# Nanobody substitutions at the surface of a Flavobacterium helix-turn-helix protein

The nanobody covers one face of a helix near the target's N terminus and an adjoining, largely looped stretch near its C terminus, where charged and aliphatic side chains intermingle. The target is a Cro/C1-type HTH DNA-binding domain-containing protein from Flavobacterium. All structures and outcomes described here are computational predictions, not experimental measurements.

Target sequence: MQSELDNIKETLTERIRILFMEQHNGNKLQFAKKVGCDEKTLRLVFDKNQGMTMNLFFKIAHALKVEPSELIKDLKIDFENDI

Starting nanobody: QVQLVESGGGLVQAGGSLRLSCAASGNIARIRTMGWYRQTPGSQRELVATILRFSSSSAGNTNYVDSVKGRFTISGDNAKNTVYLQMSSLKPEDTAVYYCNLKGLPTLRGKSYDYWGQGTQVTVSS

Folding the sequences together gives this model.
């Protein structure tokens, strides 16, 4: 359970980082302004695997021009392995 | 395995136009971004243009490096698994090897999807 949640967060963060690098070439300050958060918030998400609020998540998806569903596609806890 | 076949490069005079094509074969179900990069000798590859394969906004599904805005247009044909770069008003500074790139988003199993073509030479004479 805990390691699956950590893997979900890491995968979501990496998806966001890939699109961010392609669209903003690593400029965290510019991206933070477009998202509507401060740069420290992005650094905590990218570098510390800190979870994000649902509000931040939707703001990030909007800034990246992708449906939120694309970012979370196939991210799930696999309960079948718990048997 | 994904294979990318680029075409459309060549020699053109300044002010001219070229259309680059990149056809993808294999399983591209996980691909979300298609793009073109370019490289000159002694430099790193530079992003030229990207297009989201599936986007929430049709007006904002592309991205360009500033030096090509207004001159280059990226487009995709999802039915043919092909990405295009229409290059107009070409300058000698656009001379480079152009590479097609397909990127997908990583999965929970740690896979990442990052495929590159072999490159096609574009040479713009003054």
């Amino acid at each position: 359970m805990q390691s699956e949640l950590d893997n979900i967060k890491e995968t979501l963060t990496e998806r966001i980082r890939i699109l961010f690098m392609e669209q903003h070439n690593g400029n965290k300050l510019q991206f933070a302004k477009k998202v509507g958060c401060d740069e420290k918030t992005l650094r905590l998400v990218f570098d510390k695997n800190q979870g994000m609020t649902m509000n931040l998540f939707f703001k990030i998806a909007h800034a990246l021009k992708v449906e939120p569903s694309e970012l979370i596609k196939d991210l799930k806890i696999d309960f079948e392995n718990d048997i | 395995q994904v294979q990318l076949v680029e075409s459309g490069g060549g020699l053109v005079q300044a002010g001219g136009s070229l259309r680059l094509s990149c056809a993808a074969s294999g399983n591209i179900a996980r691909i979300r971004t298609m793009g073109w990069y370019r490289q000159t000798p002694g430099s790193q590859r530079e992003l030229v243009a990207t297009i989201l394969r599936f986007s929430s906004s049709s007006a904002g599904n592309t991205n360009y490096v500033d030096s090509v805005k207004g001159r280059f247009t990226i487009s995709g044909d999802n039915a043919k698994n092909t990405v295009y770069l229409q290059m107009s008003s070409l300058k000698p500074e656009d001379t480079a090897v152009y590479y097609c790139n397909l990127k997908g988003l990583p999965t929970l199993r740690g896979k990442s999807y990052d495929y590159w073509g072999q490159g096609t030479q574009v040479t713009v004479s003054s």

Numbering is sequential along each chain rather than by an antibody scheme, and residues belong to the binder unless assigned to the target. Initially, Leu105, Pro106 and Leu108 of CDR3 lie along the helix, while Leu52 of CDR2 meets target Lys65 and Val66. In CDR1, Thr33 hydrogen-bonds to target Glu22, and Arg30 and Arg32 form salt bridges with target Asp74 and Glu70, respectively. Each variant is built from and compared with the template, the best design so far.

## 1. Tyrosine in place of Leu52

The variant with tyrosine in place of Leu52 is predicted to be a far worse binder than the template. Leucine rests against target Lys65 and Val66, where a larger ring may not fit. The variant cannot be placed reliably, so this remains an inference, and leucine stays.

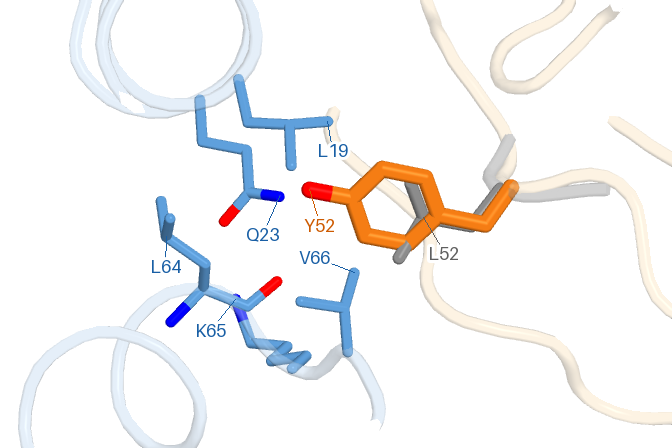
Tyrosine (orange) in place of Leu52 (gray), overlaid on the template's pose, with target Leu19, Lys65 and Val66 in blue. Only one of the repeated predictions is pictured each time, with dashes for its possible hydrogen bonds; the discussion ignores those that don't recur across predictions.

## 2. Threonine in place of Pro106

The predicted affinity conferred by threonine in place of Pro106 trails that of the template. Proline contacts target Glu14, Arg15 and Ile18, with a backbone hydrogen bond to that arginine. Its ring may hold CDR3 in a suitable shape, although the variant yields no dependable complex to confirm this. Proline is retained.

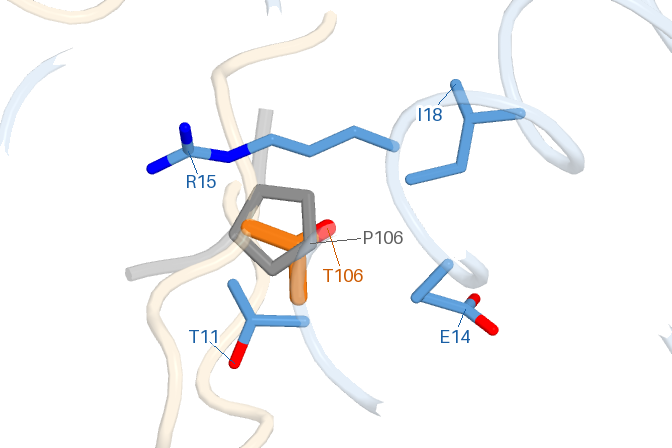
Threonine in place of Pro106, overlaid on the template's pose near target Glu14, Arg15 and Ile18.

## 3. Valine in place of Leu105

Applied to the template, valine in place of Leu105 strongly disfavors modelled binding and is discarded. Leucine lies against target Arg15 and Leu19. Valine is also hydrophobic but is shorter and may not reach them, though its placement is uncertain.

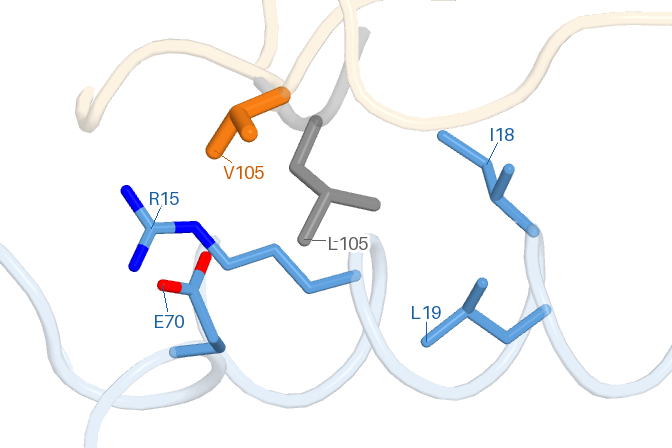
Valine in place of Leu105, overlaid on the template's pose near target Arg15, Ile18 and Leu19.

## 4. Isoleucine in place of Arg53

With isoleucine in place of Arg53, predicted binding improves greatly. Neither side chain at this CDR2 position holds a stable target contact, so direct interactions do not explain the gain.

Elsewhere, Thr50 now meets target Glu22, Phe54 meets target Glu70, and Pro106 reaches target Thr11. Arg32 loses both its salt bridge to target Glu70 and its proximity to the like-charged target Lys73, while Leu52 leaves target Lys65. The substitution may let the loops settle more favorably. This variant becomes the template.

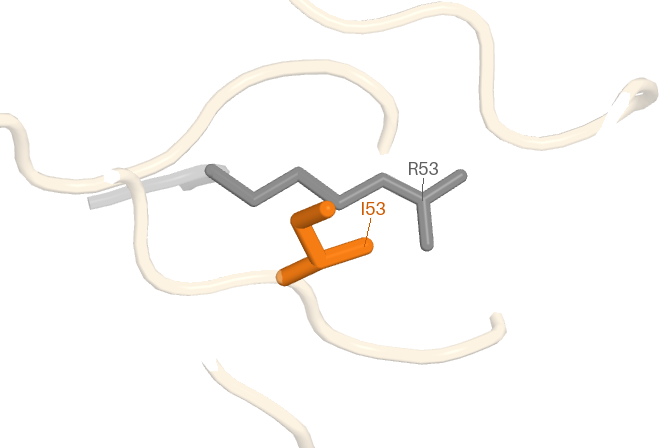
Isoleucine in place of Arg53, with no target residue near enough to draw.

## 5. Leucine in place of Ile31, tyrosine in place of Phe54

The variant with leucine at 31 and tyrosine at 54 is a better predicted binder than the template. In CDR1, isoleucine only grazes target Arg15, Glu70 and Lys73, whereas leucine settles against the arginine. In CDR2, phenylalanine contacts only target Glu70. Tyrosine adds target Val66 and Glu67 and hydrogen-bonds to the latter's backbone, plausibly through its hydroxyl. Either substitution could account for the gain, and both enter the template.

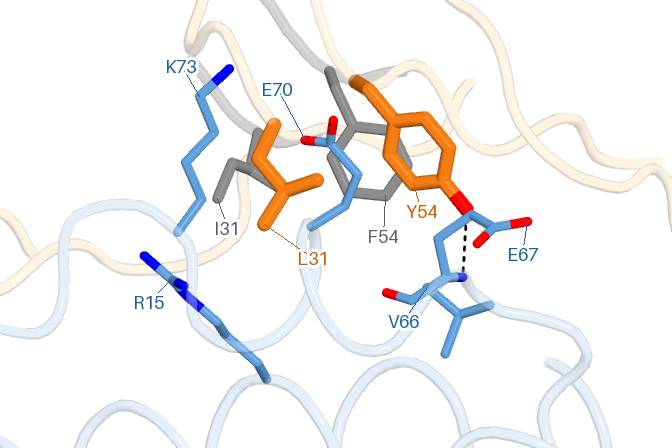
Leucine in place of Ile31 and tyrosine in place of Phe54, with target Arg15, Val66, Glu67 and Glu70.

## 6. Tryptophan in place of Leu105, methionine in place of Leu108

The computed affinity conferred by tryptophan at 105 and methionine at 108 roughly equals that of the template. Tryptophan keeps target Arg15 and Leu19, trades target Ile18 for Val66 and Leu71, and hydrogen-bonds to target Glu70. Methionine preserves leucine's contacts with target Asn7, Ile8 and Leu75 and adds target Lys76.

The binder shifts, however, separating Leu31 from target Arg15 and Thr33 from target Glu22, which now pairs with Arg32. Gains and losses may cancel, and the template is unchanged.

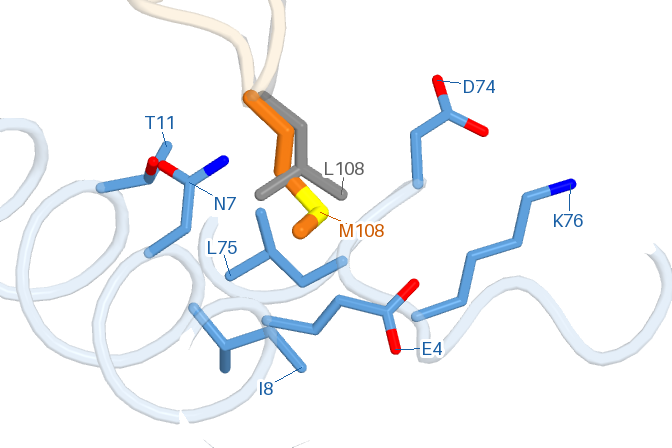
Methionine in place of Leu108, with target Asn7, Ile8, Leu75 and Lys76.

## 7. Asparagine in place of both Tyr54 and Pro106

Introducing asparagine at both 54 and 106 strongly disfavors predicted binding. Small polar amides probably replace neither tyrosine's broad contact with target Val66, Glu67 and Glu70 nor proline's fit against the helix. No reliable binding geometry emerges, and both substitutions are dropped.

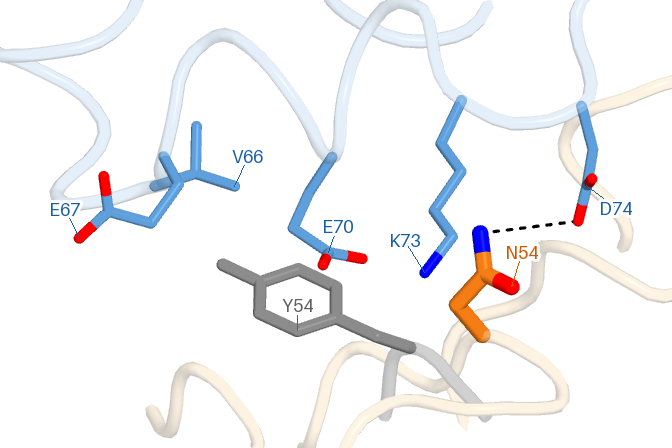
Asparagine in place of Tyr54, with target Val66, Glu67 and Glu70.

## 8. Alanine in place of Ser112

With alanine in place of Ser112, modelled binding holds about steady. This CDR3 serine only brushes target Glu14 and Ile18, and alanine brushes just the latter, suggesting that the hydroxyl contributes little. The template keeps serine.

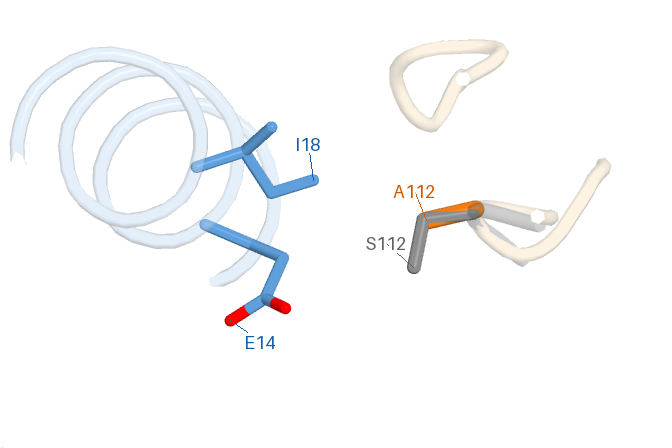
Alanine in place of Ser112, with target Glu14 and Ile18.

## 9. Tryptophan in place of both Leu52 and Tyr54

The variant with tryptophan at 52 and 54 is expected to bind far worse than the template. Both positions leave the patch around target Val66. Trp52 instead meets target Ile18 and hydrogen-bonds to target Glu22, while Trp54 meets target Glu22 and Gln23. The binder moves, losing the hydrogen bonds from position 54 to target Glu67 and from Thr33 to target Glu22. The rings may be too bulky for the original arrangement, and neither is kept.

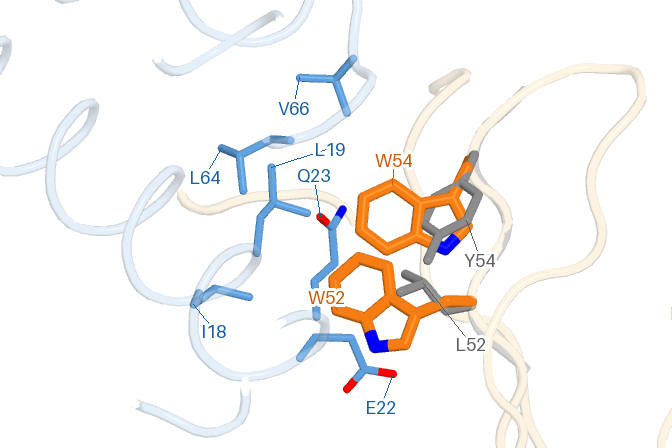
Tryptophan in place of Leu52 and Tyr54, with the template overlaid on the new pose near target Ile18, Glu22 and Gln23.

## 10. Arginine in place of Tyr54, glycine in place of Arg109

Predicted affinity with arginine at 54 and glycine at 109 falls below that of the template. Arg54 forms a salt bridge with target Glu67 but lacks tyrosine's hydrogen bond and its contact with target Val66. In CDR3, glycine removes the salt bridge to target Asp78, and neighboring Leu108 loses its backbone hydrogen bond to target Asn7. The new charge pair apparently cannot compensate, and the template stands.

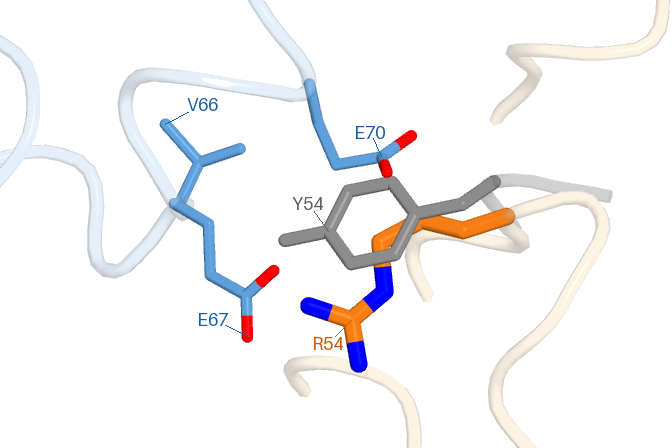
Arginine in place of Tyr54, with target Val66, Glu67 and Glu70.

## 11. Arginine in place of Leu31, glutamate in place of Pro106

Together, arginine at 31 and glutamate at 106 heavily disfavor computed binding and are not retained. Both original residues contact target Arg15, which Arg31 might repel, while Glu106 would bring negative charge near target Glu14. Without a trustworthy model of this complex, both explanations are tentative.

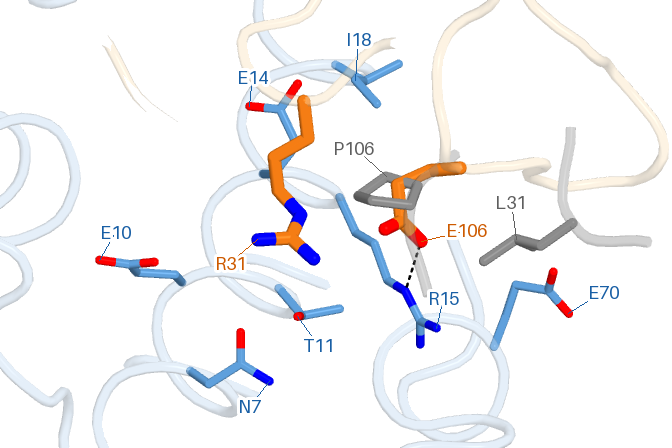
Arginine in place of Leu31 and glutamate in place of Pro106, with target Thr11, Glu14 and Arg15.

## 12. Serine in place of Thr50, methionine in place of Leu52

With serine at 50 and methionine at 52, predicted binding deteriorates sharply. Serine lacks threonine's methyl group and loses its contact with target Glu22. Methionine leaves target Val66 and only skims target Leu19 and Glu22. The binder also shifts, breaking Thr33's hydrogen bond. These conservative CDR2 changes suggest that side-chain shape matters here, and neither is carried forward.

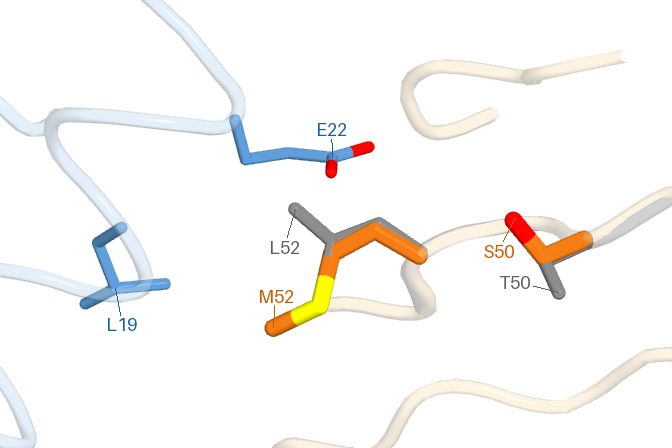
Serine in place of Thr50 and methionine in place of Leu52, with the template overlaid on the new pose near target Leu19 and Glu22.

## 13. Aspartate in place of Thr50, serine in place of Tyr54

The variant with aspartate at 50 and serine at 54 is a worse predicted binder than the template and is set aside. Aspartate turns packing against target Glu22 into a close approach of negative charges. Serine scarcely reaches target Glu70 and loses tyrosine's other contacts. Repulsion and lost packing may both contribute.

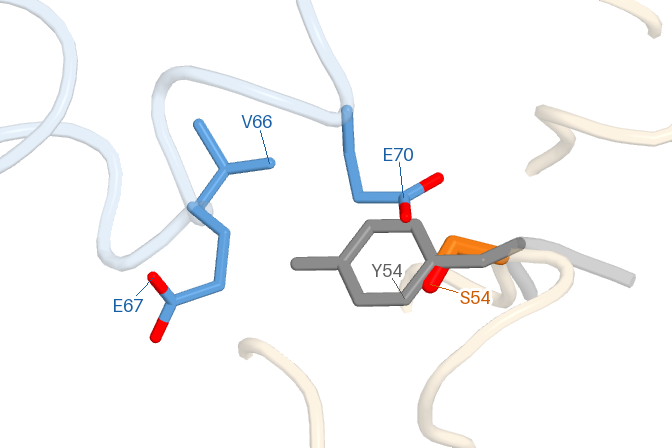
Serine in place of Tyr54, with target Val66, Glu67 and Glu70.

## 14. Phenylalanine in place of Leu52, alanine in place of Thr107

The modelled affinity conferred by phenylalanine at 52 and alanine at 107 lags far behind the template's. Phenylalanine contacts target Leu19 and Glu22 instead of Val66, Tyr54 loses target Glu67, and framework Asn63 loses target Gln23. Position 107 in CDR3 stays marginal to target Thr11 and Arg15, making position 52 the likelier, though unproven, cause. Neither substitution is adopted.

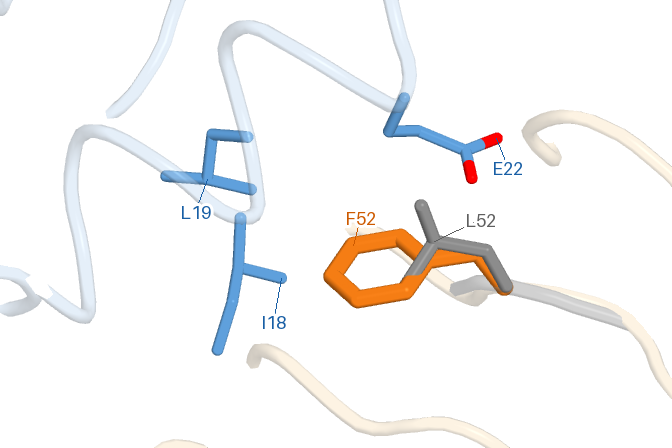
Phenylalanine in place of Leu52, with the template overlaid on the new pose near target Leu19 and Glu22.

## 15. Phenylalanine in place of Tyr54, isoleucine in place of Leu108

Applied to the template, phenylalanine at 54 and isoleucine at 108 disfavor predicted binding. Phenylalanine keeps target Glu70 but loses target Val66 and Glu67, including the hydrogen bond. Isoleucine preserves leucine's contacts, although Leu105 parts from target Arg15. This suggests a role for the tyrosine hydroxyl without isolating it, and the template is unchanged.

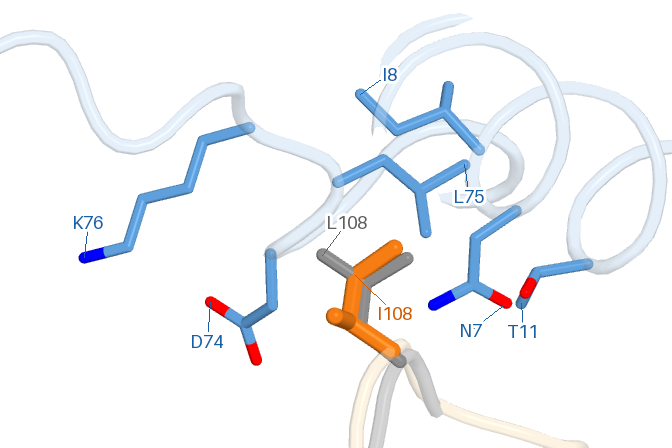
Isoleucine in place of Leu108, with target Asn7, Ile8 and Leu75.

## 16. Lysine in place of Thr33

With lysine in place of Thr33, computed binding deteriorates greatly. A salt bridge to target Glu22 replaces threonine's hydrogen bond and packing, but the binder shifts. Leu31 loses target Arg15, and framework Leu47 loses target Glu22. Lysine seems too long for this site despite its complementary charge, and threonine remains.

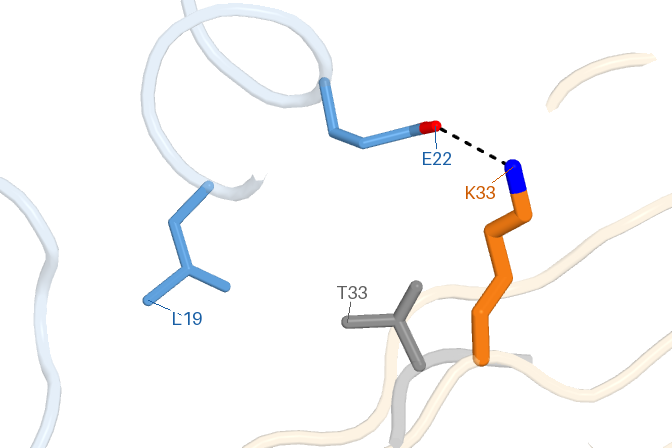
Lysine in place of Thr33, with target Leu19 and Glu22.

## 17. Tryptophan in place of Leu31, tyrosine in place of Thr50

The variant with tryptophan at 31 and tyrosine at 50 is predicted to be a much poorer binder than the template. Large rings may crowd the sites where leucine meets target Arg15 and threonine meets target Glu22, but the variant's position on the target is unresolved. Both substitutions are discarded.

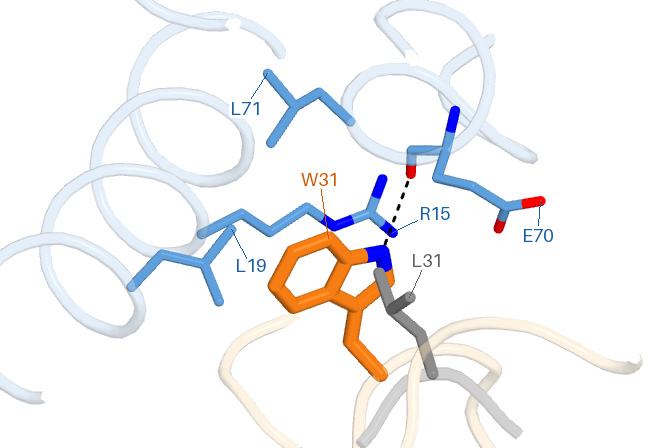
Tryptophan in place of Leu31, with target Arg15, Leu19, Glu70 and Leu71.

## The resulting design and what the target favors

Variant 5 is the best overall, carrying leucine in place of Ile31, isoleucine in place of Arg53 and tyrosine in place of Phe54. It is predicted to bind far better than the starting nanobody, and its interface is modelled with moderate confidence.

Final nanobody: QVQLVESGGGLVQAGGSLRLSCAASGNIARLRTMGWYRQTPGSQRELVATILIYSSSSAGNTNYVDSVKGRFTISGDNAKNTVYLQMSSLKPEDTAVYYCNLKGLPTLRGKSYDYWGQGTQVTVSS

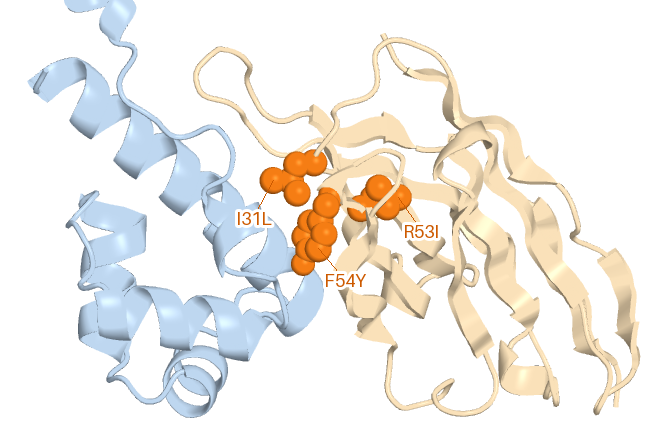
The final complex, with the target pale blue, the binder pale orange and the substituted side chains as orange spheres.

Along the helix, the predictions favor a hydrophobic CDR3. They prefer proline at 106 against target Thr11, Glu14 and Arg15, and a side chain longer than valine at 105. Leucine suits both 105 and 108, with tryptophan and methionine tolerated as a pair. Arg109 adds a salt bridge to target Asp78, though its separate value is untested.

Around target Val66, Glu67 and Glu70, the favored combination is leucine at 52 and tyrosine at 54, which offers both a ring and a hydrogen bond. Between them, isoleucine is strongly preferred to arginine at 53, apparently for indirect reasons. Compact threonines at 33 and 50 suit target Glu22, and leucine at 31 suits target Arg15.

The predictions discourage replacing Leu52 or Pro106 and putting lysine at 33. Paired substitutions also argue against bulky or charged residues at 31 and 50 and against giving up Tyr54. Although this surface is rich in charges, the models favor preserving close fit over trading it for a new salt bridge.